Side-chain changes in a minibinder against an Actinomycetes PPC domain-containing protein

The target is a PPC domain-containing protein from Actinomycetes.

Target sequence: MFAAELSIGRRFLVVLQPGDEVLEGVREFCRQHQVGQAYLSSFLGAYTTATLIGTADPIEDEDAPLPKSVTFRNLEGVGSGTIVTVDDLPVPHIHVALGEKGDRAAAYAGHLLAATVQYVTEIVVEEVLSPRLTKRADPAARGLANIAIAD

Starting binder sequence: MTALEREAREYARELLRNRPDFEVVSVIELDDSDDPDDPKVFYALIRRRDPDGGGFEYIPGLVVTLGNGRWIESDFGSSEAANREIRRERRRQ

Here is the predicted structure of the unmutated complex.
């Protein structure tokens, strides 16, 4: 375990419109405002499609198959995430919990690969000034790339 | 390699255009949907050439997704996929 005190910079409201792609929208925002690292303190919206991925079984075998992605339709819900820049590429890492609109609002949660905005998505982005963050393979997490302090 | 796999590899390479030390080793399809309207999803395995030229380091890959006629990228840099490809390469030697 490690922890670090964050220095927080600017705060932004980012509103995505019908038909926008969520990951592209976040990346475009980062480029336009020169935001290199951040966390998402609020994330909510409605989606015509959302594509999620996750490990169905714990990783116990290095030769285990890659997980499969799944696409769901007509959802709404919430998310959370971080943004760090790795080798000059801003990398959003977003997990969501999205419910089907209709019968009993069955919900699906996981790592977001893509989503198309149905009506709106509202995001609050809080810029992290320090420490400098990155993603690094973590032996303790079976080599998954985890957030780390770059300095 | 399919035409779509070639497109995925080319998109991943373009994302890395400013890093000639990076190589897209392979792309692996992650979706198994038969619905033509579902996005096509690929994991791109990436490695970086060491500065001294003696070897490579596998780094977290990119997921590239084709939906609504456009390519996008997202982070799911699982070393699970990288480890699988490294072991395949070792078995070929």
């Amino acid at each position: 375990m490690f922890a670090a005190e964050l220095s927080i910079g600017r705060r932004f409201l980012v509103v995505l419109q019908p038909g926008d792609e969520v990951l592209e929208g976040v990346r475009e925002f980062c480029r336009q405002h020169q935001v290199g690292q951040a966390y998402l303190s609020s994330f909510l919206g409605a989606y015509t499609t959302a594509t999620l991925i996750g490990t169905a079984d714990p990783i116990e075998d290095e030769d285990a198959p890659l997980p499969k992605s799944v696409t769901f339709r007509n959802l709404e819900g919430v998310g959370s995430g971080t943004i760090v820049t790795v080798d000059d590429l801003p990398v959003p890492h977003i997990h969501v919990a999205l419910g089907e609109k209709g019968d009993r609002a069955a919900a699906y949660a996981g790592h977001l690969l893509a989503a198309t905005v149905q009506y709106v998505t509202e995001i609050v982005v809080e810029e992290v000034l320090s420490p400098r963050l990155t993603k690094r393979a973590d032996p303790a997490a079976r080599g998954l790339a985890n957030i780390a302090i770059a300095d | 390699m399919t035409a779509l796999e070639r497109e995925a590899r080319e998109y991943a390479r373009e994302l890395l255009r400013n890093r000639p030390d990076f190589e897209v080793v392979s792309v692996i399809e992650l979706d198994d949907s038969d619905d033509p309207d579902d996005p096509k999803v690929f994991y791109a395995l990436i490695r970086r050439r060491d500065p001294d030229g003696g070897g490579f380091e596998y780094i977290p890959g990119l997921v590239v997704t084709l939906g609504n006629g456009r390519w996008i990228e997202s982070d799911f840099g699982s070393s699970e996929a990288a480890n699988r490809e490294i072991r395949r390469e070792r078995r070929r030697q």

All structures and binding effects here are inferred by computation, not observed.

The first mutant changes binder Asp38 to Tyr and Arg87 to Lys. Asp38, in a loop, rests on target Thr71 and forms a salt bridge with target Arg73, while Arg87, in the second helix, pairs with target Glu62. The binder bearing both changes is predicted to underperform the starting design, which remains the incumbent. Neither new side chain can be placed reliably. Tyrosine cannot replace the aspartate's charge, a plausible cost, but the lysine may share the blame.

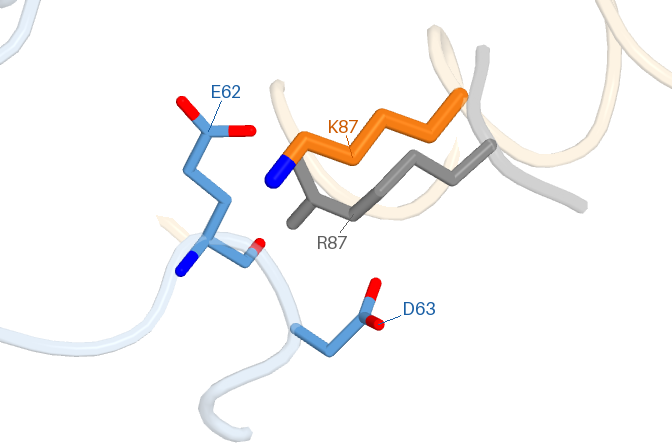
Binder Arg87 to Lys, overlaid on the earlier pose near target Glu62 and Asp63, with the old side chain gray, the new one orange and target residues blue. Each close-up shows one of several predicted models, with close polar atoms joined by dashes; the discussion ignores those that don't recur across predictions.

The next mutant changes Phe22 to Val and Arg91 to Gln. Phe22, on the first strand, lies against target Asp87, and Arg91, in the second helix, bridges to target Asp63. This sequence is expected to bind with about unchanged tightness, and the incumbent stays. Neither replacement keeps a steady contact, though binder Val41 and Asn83 gain packing on target Leu113 and Glu62, respectively. The old contacts may be dispensable, or the gains may offset their loss.

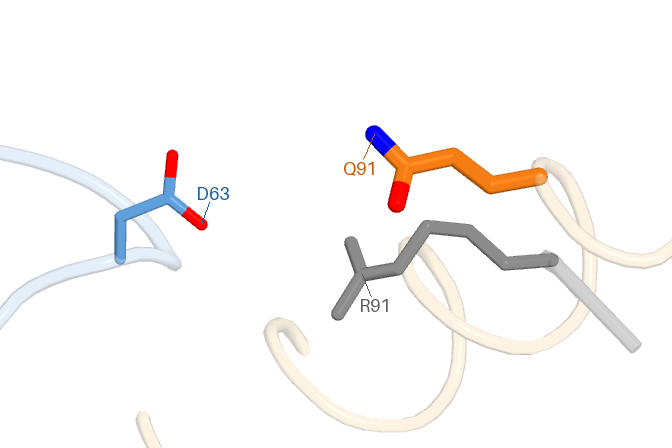
Binder Arg91 to Gln, shown with target Asp63.

Glu80 to Ala alters a binder loop residue that only grazes target Ile59. In predicted binding, this mutant is improved, and it becomes the incumbent. Ala80 just brushes target Ile59 and Arg142, while binder Arg84 settles on target Pro65 and binder Arg91 loses its salt bridge. The alanine's own contacts explain little. One possibility is that removing a negative charge eases the approach to the target loop carrying Glu62 and Asp63.

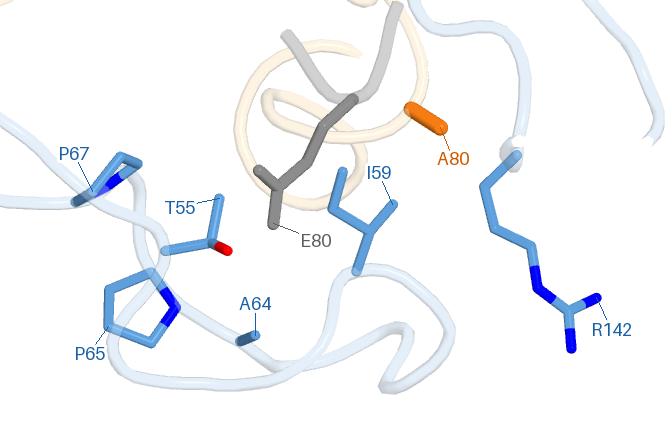
Binder Glu80 to Ala, shown with target Ile59, Pro65, Pro67 and Arg142.

Ile28 to Val comes with Arg70 to Tyr. Ile28, on the first strand, touches target Leu66, and Arg70, on the fifth, forms a salt bridge with target Glu24. The binder carrying this pair is computed to underperform the incumbent and is set aside. Val28 still reaches Leu66, whereas Tyr70 leans on target Glu21 and has no charge to offer Glu24. The lost ion pair is the likelier cause, although the changes are not separated.

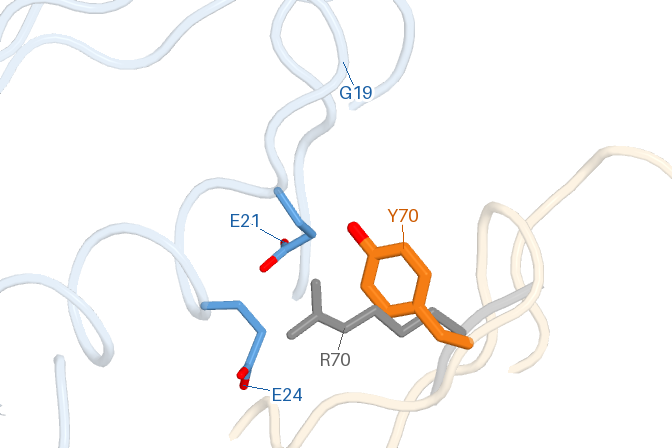
Binder Arg70 to Tyr, shown with target Gly19, Glu21 and Glu24.

Val41 to Tyr changes a second-strand residue that sits against target Ser69. The sequence containing it is predicted to bind far more loosely, so valine stays. The mutant has no dependable pose from which to read contacts. A long aromatic side chain probably does not fit where the compact valine meets the target.

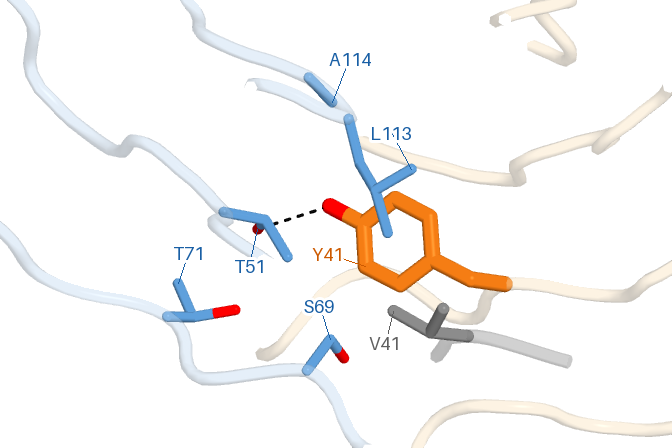
Binder Val41 to Tyr, shown with target Ser69, Thr71 and Leu113.

Another mutant combines Phe22 to Lys with Gly67 to Val, on the fourth strand. In the incumbent, neither old residue touches the target consistently. Modelled binding is improved, and both changes are carried forward. Lys22 forms a salt bridge with target Asp87, and Val67 packs against target Glu21. Binder Arg19 also gains packing on Asp87, and binder Glu73 pairs with target Arg27. Both the complementary charge and the added nonpolar surface could help, and neither can be credited alone.

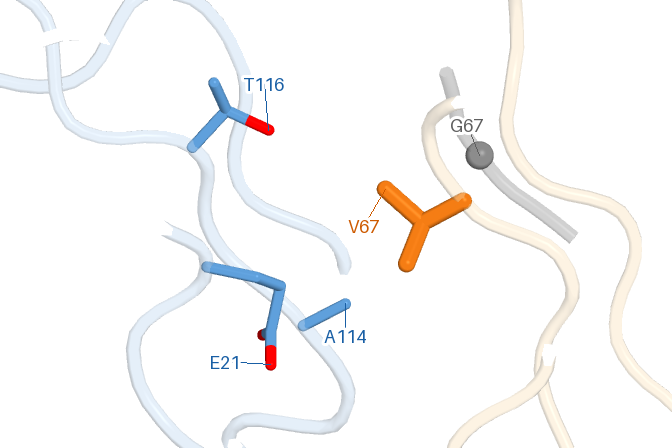
Binder Gly67 to Val, shown with target Glu21, Ala114 and Thr116.

Asp35 to Glu is paired with Glu73 to Leu. Binder Asp35, in a loop, bridges to target Arg73. Binder Glu73, on the fifth strand, holds target Arg27 through a salt bridge and a backbone hydrogen bond. The binder bearing these changes is predicted to outperform the incumbent and replaces it. Glu35 has no stable contact, but Leu73 keeps the backbone bond and packs against target Arg27 and Leu89, with binder Leu15 also meeting Leu89. This small hydrophobic cluster may outweigh the lost salt bridges, though the leucine is not tested alone.

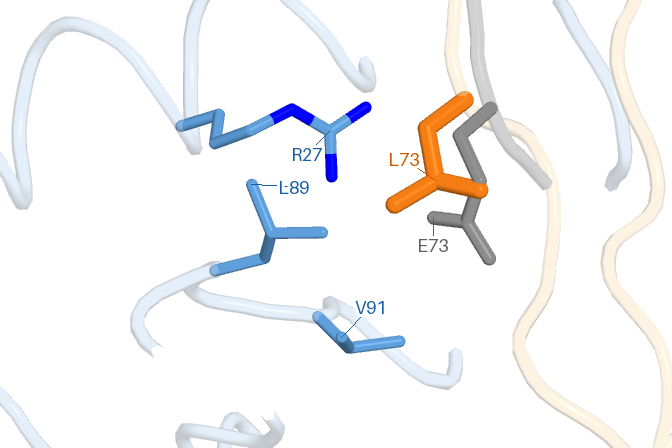
Binder Glu73 to Leu, shown with target Arg27, Leu89 and Val91.

Next come Pro39 to Thr and Tyr43 to Val. Pro39, in a loop, rests on target Thr71, and Tyr43, on the second strand, on target Leu66. Computed binding is impaired, and neither change is kept. Thr39 contacts target Thr51 instead, binder Asp38 stops packing on Thr71, and Val43 has no steady partner. Proline's rigidity may position its loop, and valine may be too short to reach Leu66.

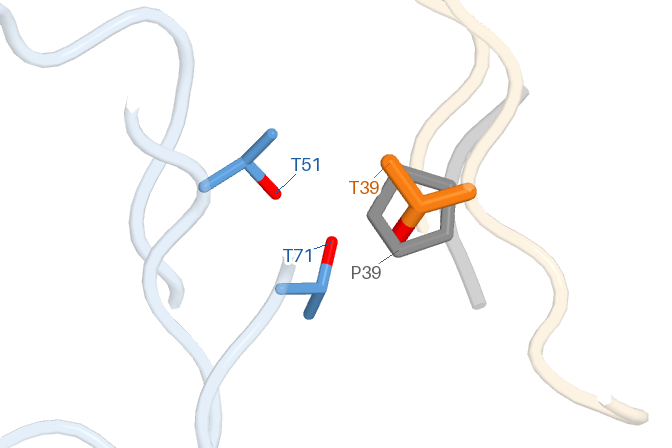
Binder Pro39 to Thr, shown with target Thr51 and Thr71.

Ile28 to Val returns alongside Thr65 to Trp. Ile28 contacts target Leu66, while Thr65, on the fourth strand, skims target Leu113 and Ala114. This sequence is expected to bind far more loosely and is dropped. Trp65 packs against target Ile53 and Leu113, but the binder shifts: Val28 leaves Leu66, binder Leu30 loses its backbone hydrogen bond with target Ser69, and binder Arg17 nears the like-charged target Arg31. Since Val28 keeps its contact in the earlier pairing, the bulky indole is the likelier cause of the shift.

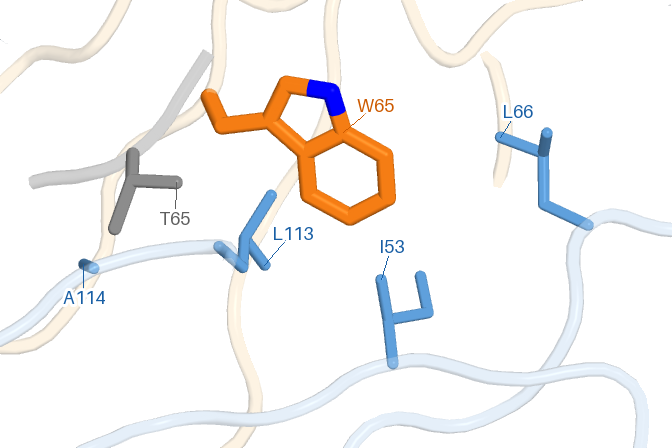
Binder Thr65 to Trp, shown with target Ile53, Leu66, Leu113 and Ala114.

Lys22 to Arg accompanies Asn83 to Glu. Lys22 pairs with target Asp87, and Asn83, in the second helix, lightly touches target Ile59, Glu62 and Arg142. The binder with both is predicted to underperform the incumbent, which stands. Arg22 preserves the salt bridge, Glu83 makes no lasting contact, and binder Arg84 comes off target Pro65. An added carboxylate may be repelled by the target's acidic loop, consistent with the result at binder position 80, but a cost from the arginine is not excluded.

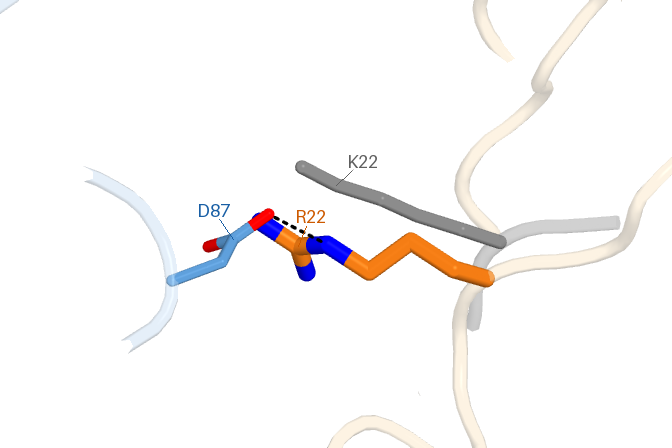
Binder Lys22 to Arg, shown with target Asp87.

Ser78 to Gly and Ser79 to Leu alter neighbors in a binder loop. Ser78 hydrogen-bonds to target Lys135 and the backbone of target Ala145, and Ser79 lies against target His111. The resulting sequence is modelled to bind about as tightly as the incumbent, which keeps its serines. Gly78 only grazes target Leu144, and Leu79 finds no regular partner. Binder Ala80 and Asn83 gain packing on target Arg142 and Glu62, respectively, which may compensate. The serine hydrogen bonds may also offer little advantage over bonds to water.

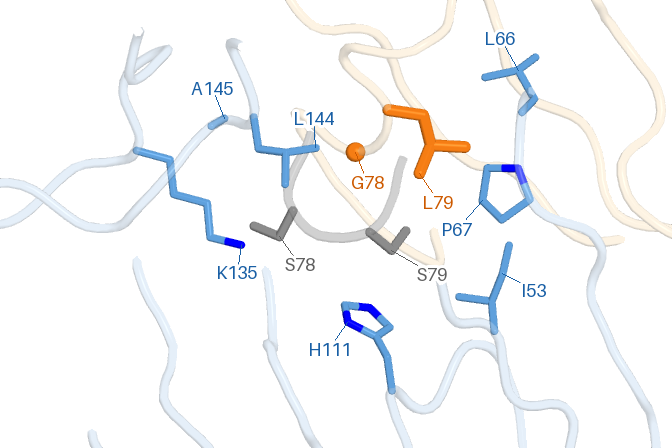
Binder Ser78 to Gly and Ser79 to Leu, shown with target His111, Lys135, Leu144 and Ala145.

A further mutant changes Asp38 to Pro and Tyr43 to Phe. Asp38 engages target Thr71 and Arg73, and Tyr43 touches target Leu66. Predicted binding is severely impaired, and the incumbent stays. Pro38 loses the salt bridge and scarcely reaches Thr71, while Phe43 loses hold of Leu66. Binder Glu35 takes up target Arg73 without rescuing the mutant. Proline may distort the loop as well as remove its charge, and the tyrosine hydroxyl may matter too.

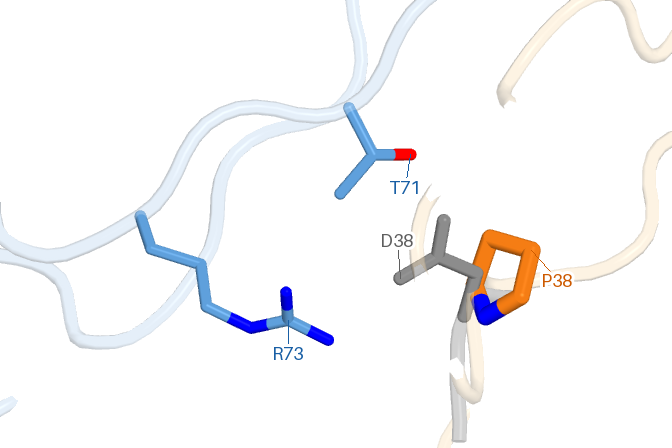
Binder Asp38 to Pro, shown with target Thr71 and Arg73.

Pro39 to Leu is combined with Leu73 to Trp. Pro39 sits on target Thr71, and Leu73 on target Arg27 and Leu89. The binder bearing them is computed to fall far short of the incumbent and is not kept. Trp73 retains the leucine's contacts and adds target Val91, but Leu39 makes only glancing contact. Binder Leu15, Asp38 and Asn68 lose contacts with target Leu89, Thr71 and Thr116, respectively. The indole may crowd Leu15 out, the loop may loosen without proline, or both.

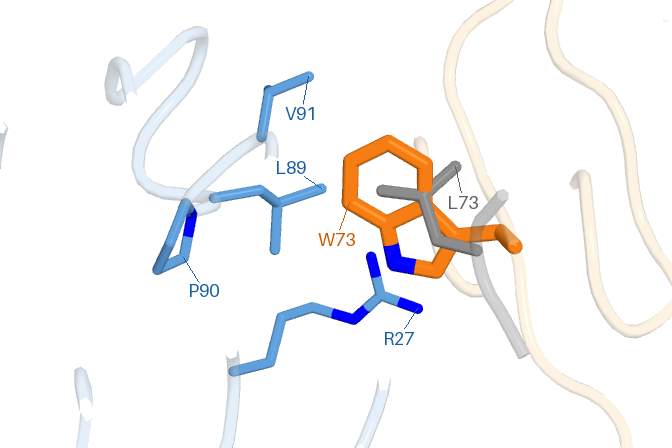
Binder Leu73 to Trp, shown with target Arg27, Leu89, Pro90 and Val91.

Pro39 to Gln comes with Glu85 to His. The proline contacts target Thr71, and Glu85, in the second helix, lies along target Leu66. In modelled binding, this mutant is impaired, so the incumbent holds. Gln39 packs against target Thr51 and makes a backbone hydrogen bond to Thr71, while His85 hardly touches Leu66. Thr, Leu and Gln at position 39 all appear in poorer mutants, suggesting a preference for proline, although each has a companion change.

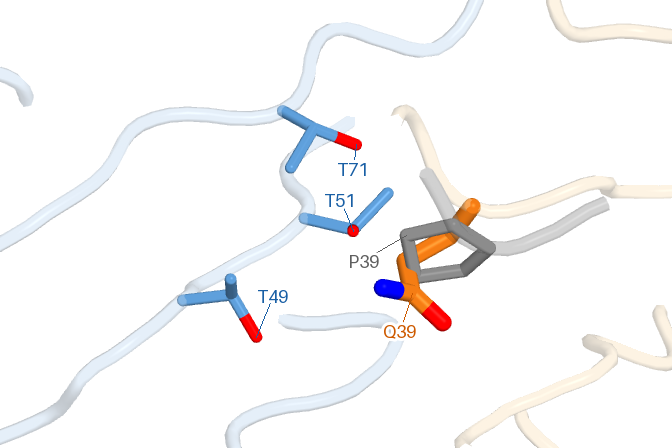
Binder Pro39 to Gln, shown with target Thr49, Thr51 and Thr71.

Glu29 to Arg reverses the charge of a first-strand residue that only brushes target Lys68. The sequence containing it is predicted to bind with essentially unchanged tightness and is not adopted. Arg29 is just as marginal, while binder Asp32 gains a salt bridge with Lys68. Position 29 probably lies too far out for its charge to matter much.

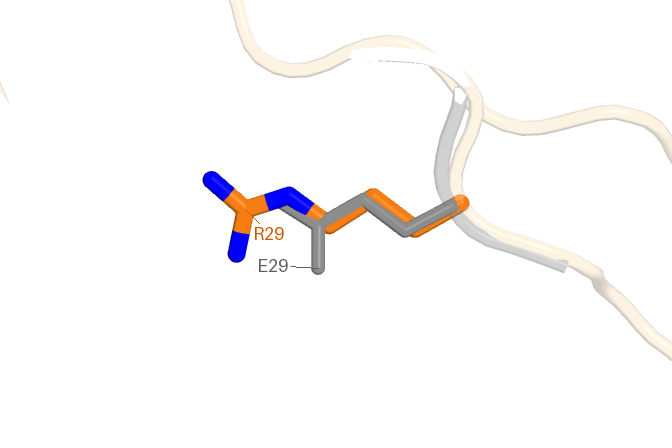
Binder Glu29 to Arg, with no target residue near enough to draw.

Ser74 to Phe changes a fifth-strand residue that nestles against target Leu113 and hydrogen-bonds to its backbone. Computed binding is severely impaired, and serine stays. Phe74 touches target Leu23, Ile53, His111 and Leu113, but the hydrogen bond is gone and the binder moves. Binder Ile28 leaves target Leu66, and binder Leu30 loses its backbone bond with target Ser69. The ring appears to gain local packing at the expense of the wider interface.

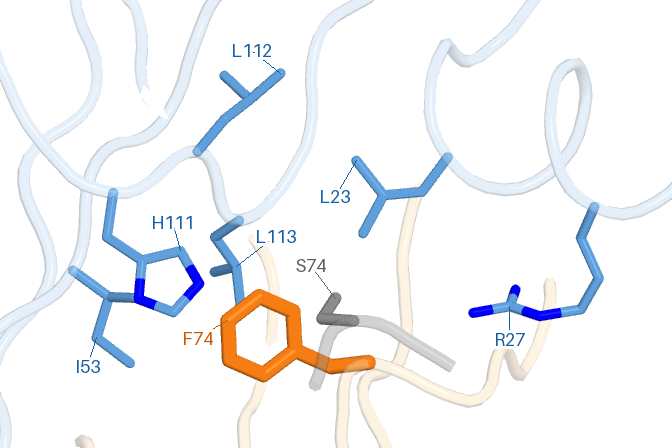
Binder Ser74 to Phe, shown with target Leu23, Ile53, His111 and Leu113.

The best design overall carries Phe22 to Lys, Asp35 to Glu, Gly67 to Val, Glu73 to Leu and Glu80 to Ala. It is predicted to bind far better than the start, with a confidently modelled interface.

Final binder sequence: MTALEREAREYARELLRNRPDKEVVSVIELDDSDEPDDPKVFYALIRRRDPDGGGFEYIPGLVVTLVNGRWILSDFGSSAAANREIRRERRRQ

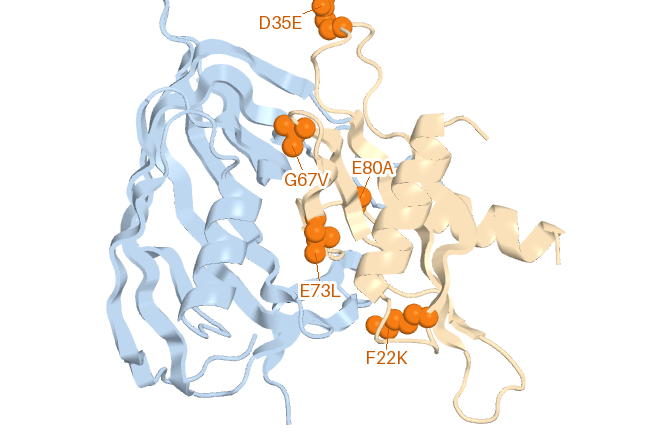
The whole final complex, with the target pale blue, the binder pale orange and side chains that differ from the start as orange spheres.

The predictions favor a binder that lies close against target Ser69, Thr71 and Leu113. That calls for compact side chains such as binder Val41 and Ser74, and probably Thr65, with the backbone bond from binder Leu30 to Ser69 intact. Paired changes suggest keeping binder Asp38 and Pro39 at Thr71, with the aspartate bridging to target Arg73, and binder Ile28, Tyr43 and Glu85 around target Leu66. They also point to a positive residue at position 22 facing target Asp87, and a medium-sized aliphatic one at position 73, joining binder Leu15 on target Leu89. Near the target's Glu62 and Asp63, the favored design presents Arg84 and Arg87 and keeps positions 80 and 83 neutral.

Binder positions 29, 78, 79 and 91 appear to tolerate the changes tried. The predictions argue against acidic side chains near the target's acidic loop, and most strongly against large aromatics at positions 41 and 74, and probably 65 and 73. Where such rings add contacts, the binder loses others elsewhere.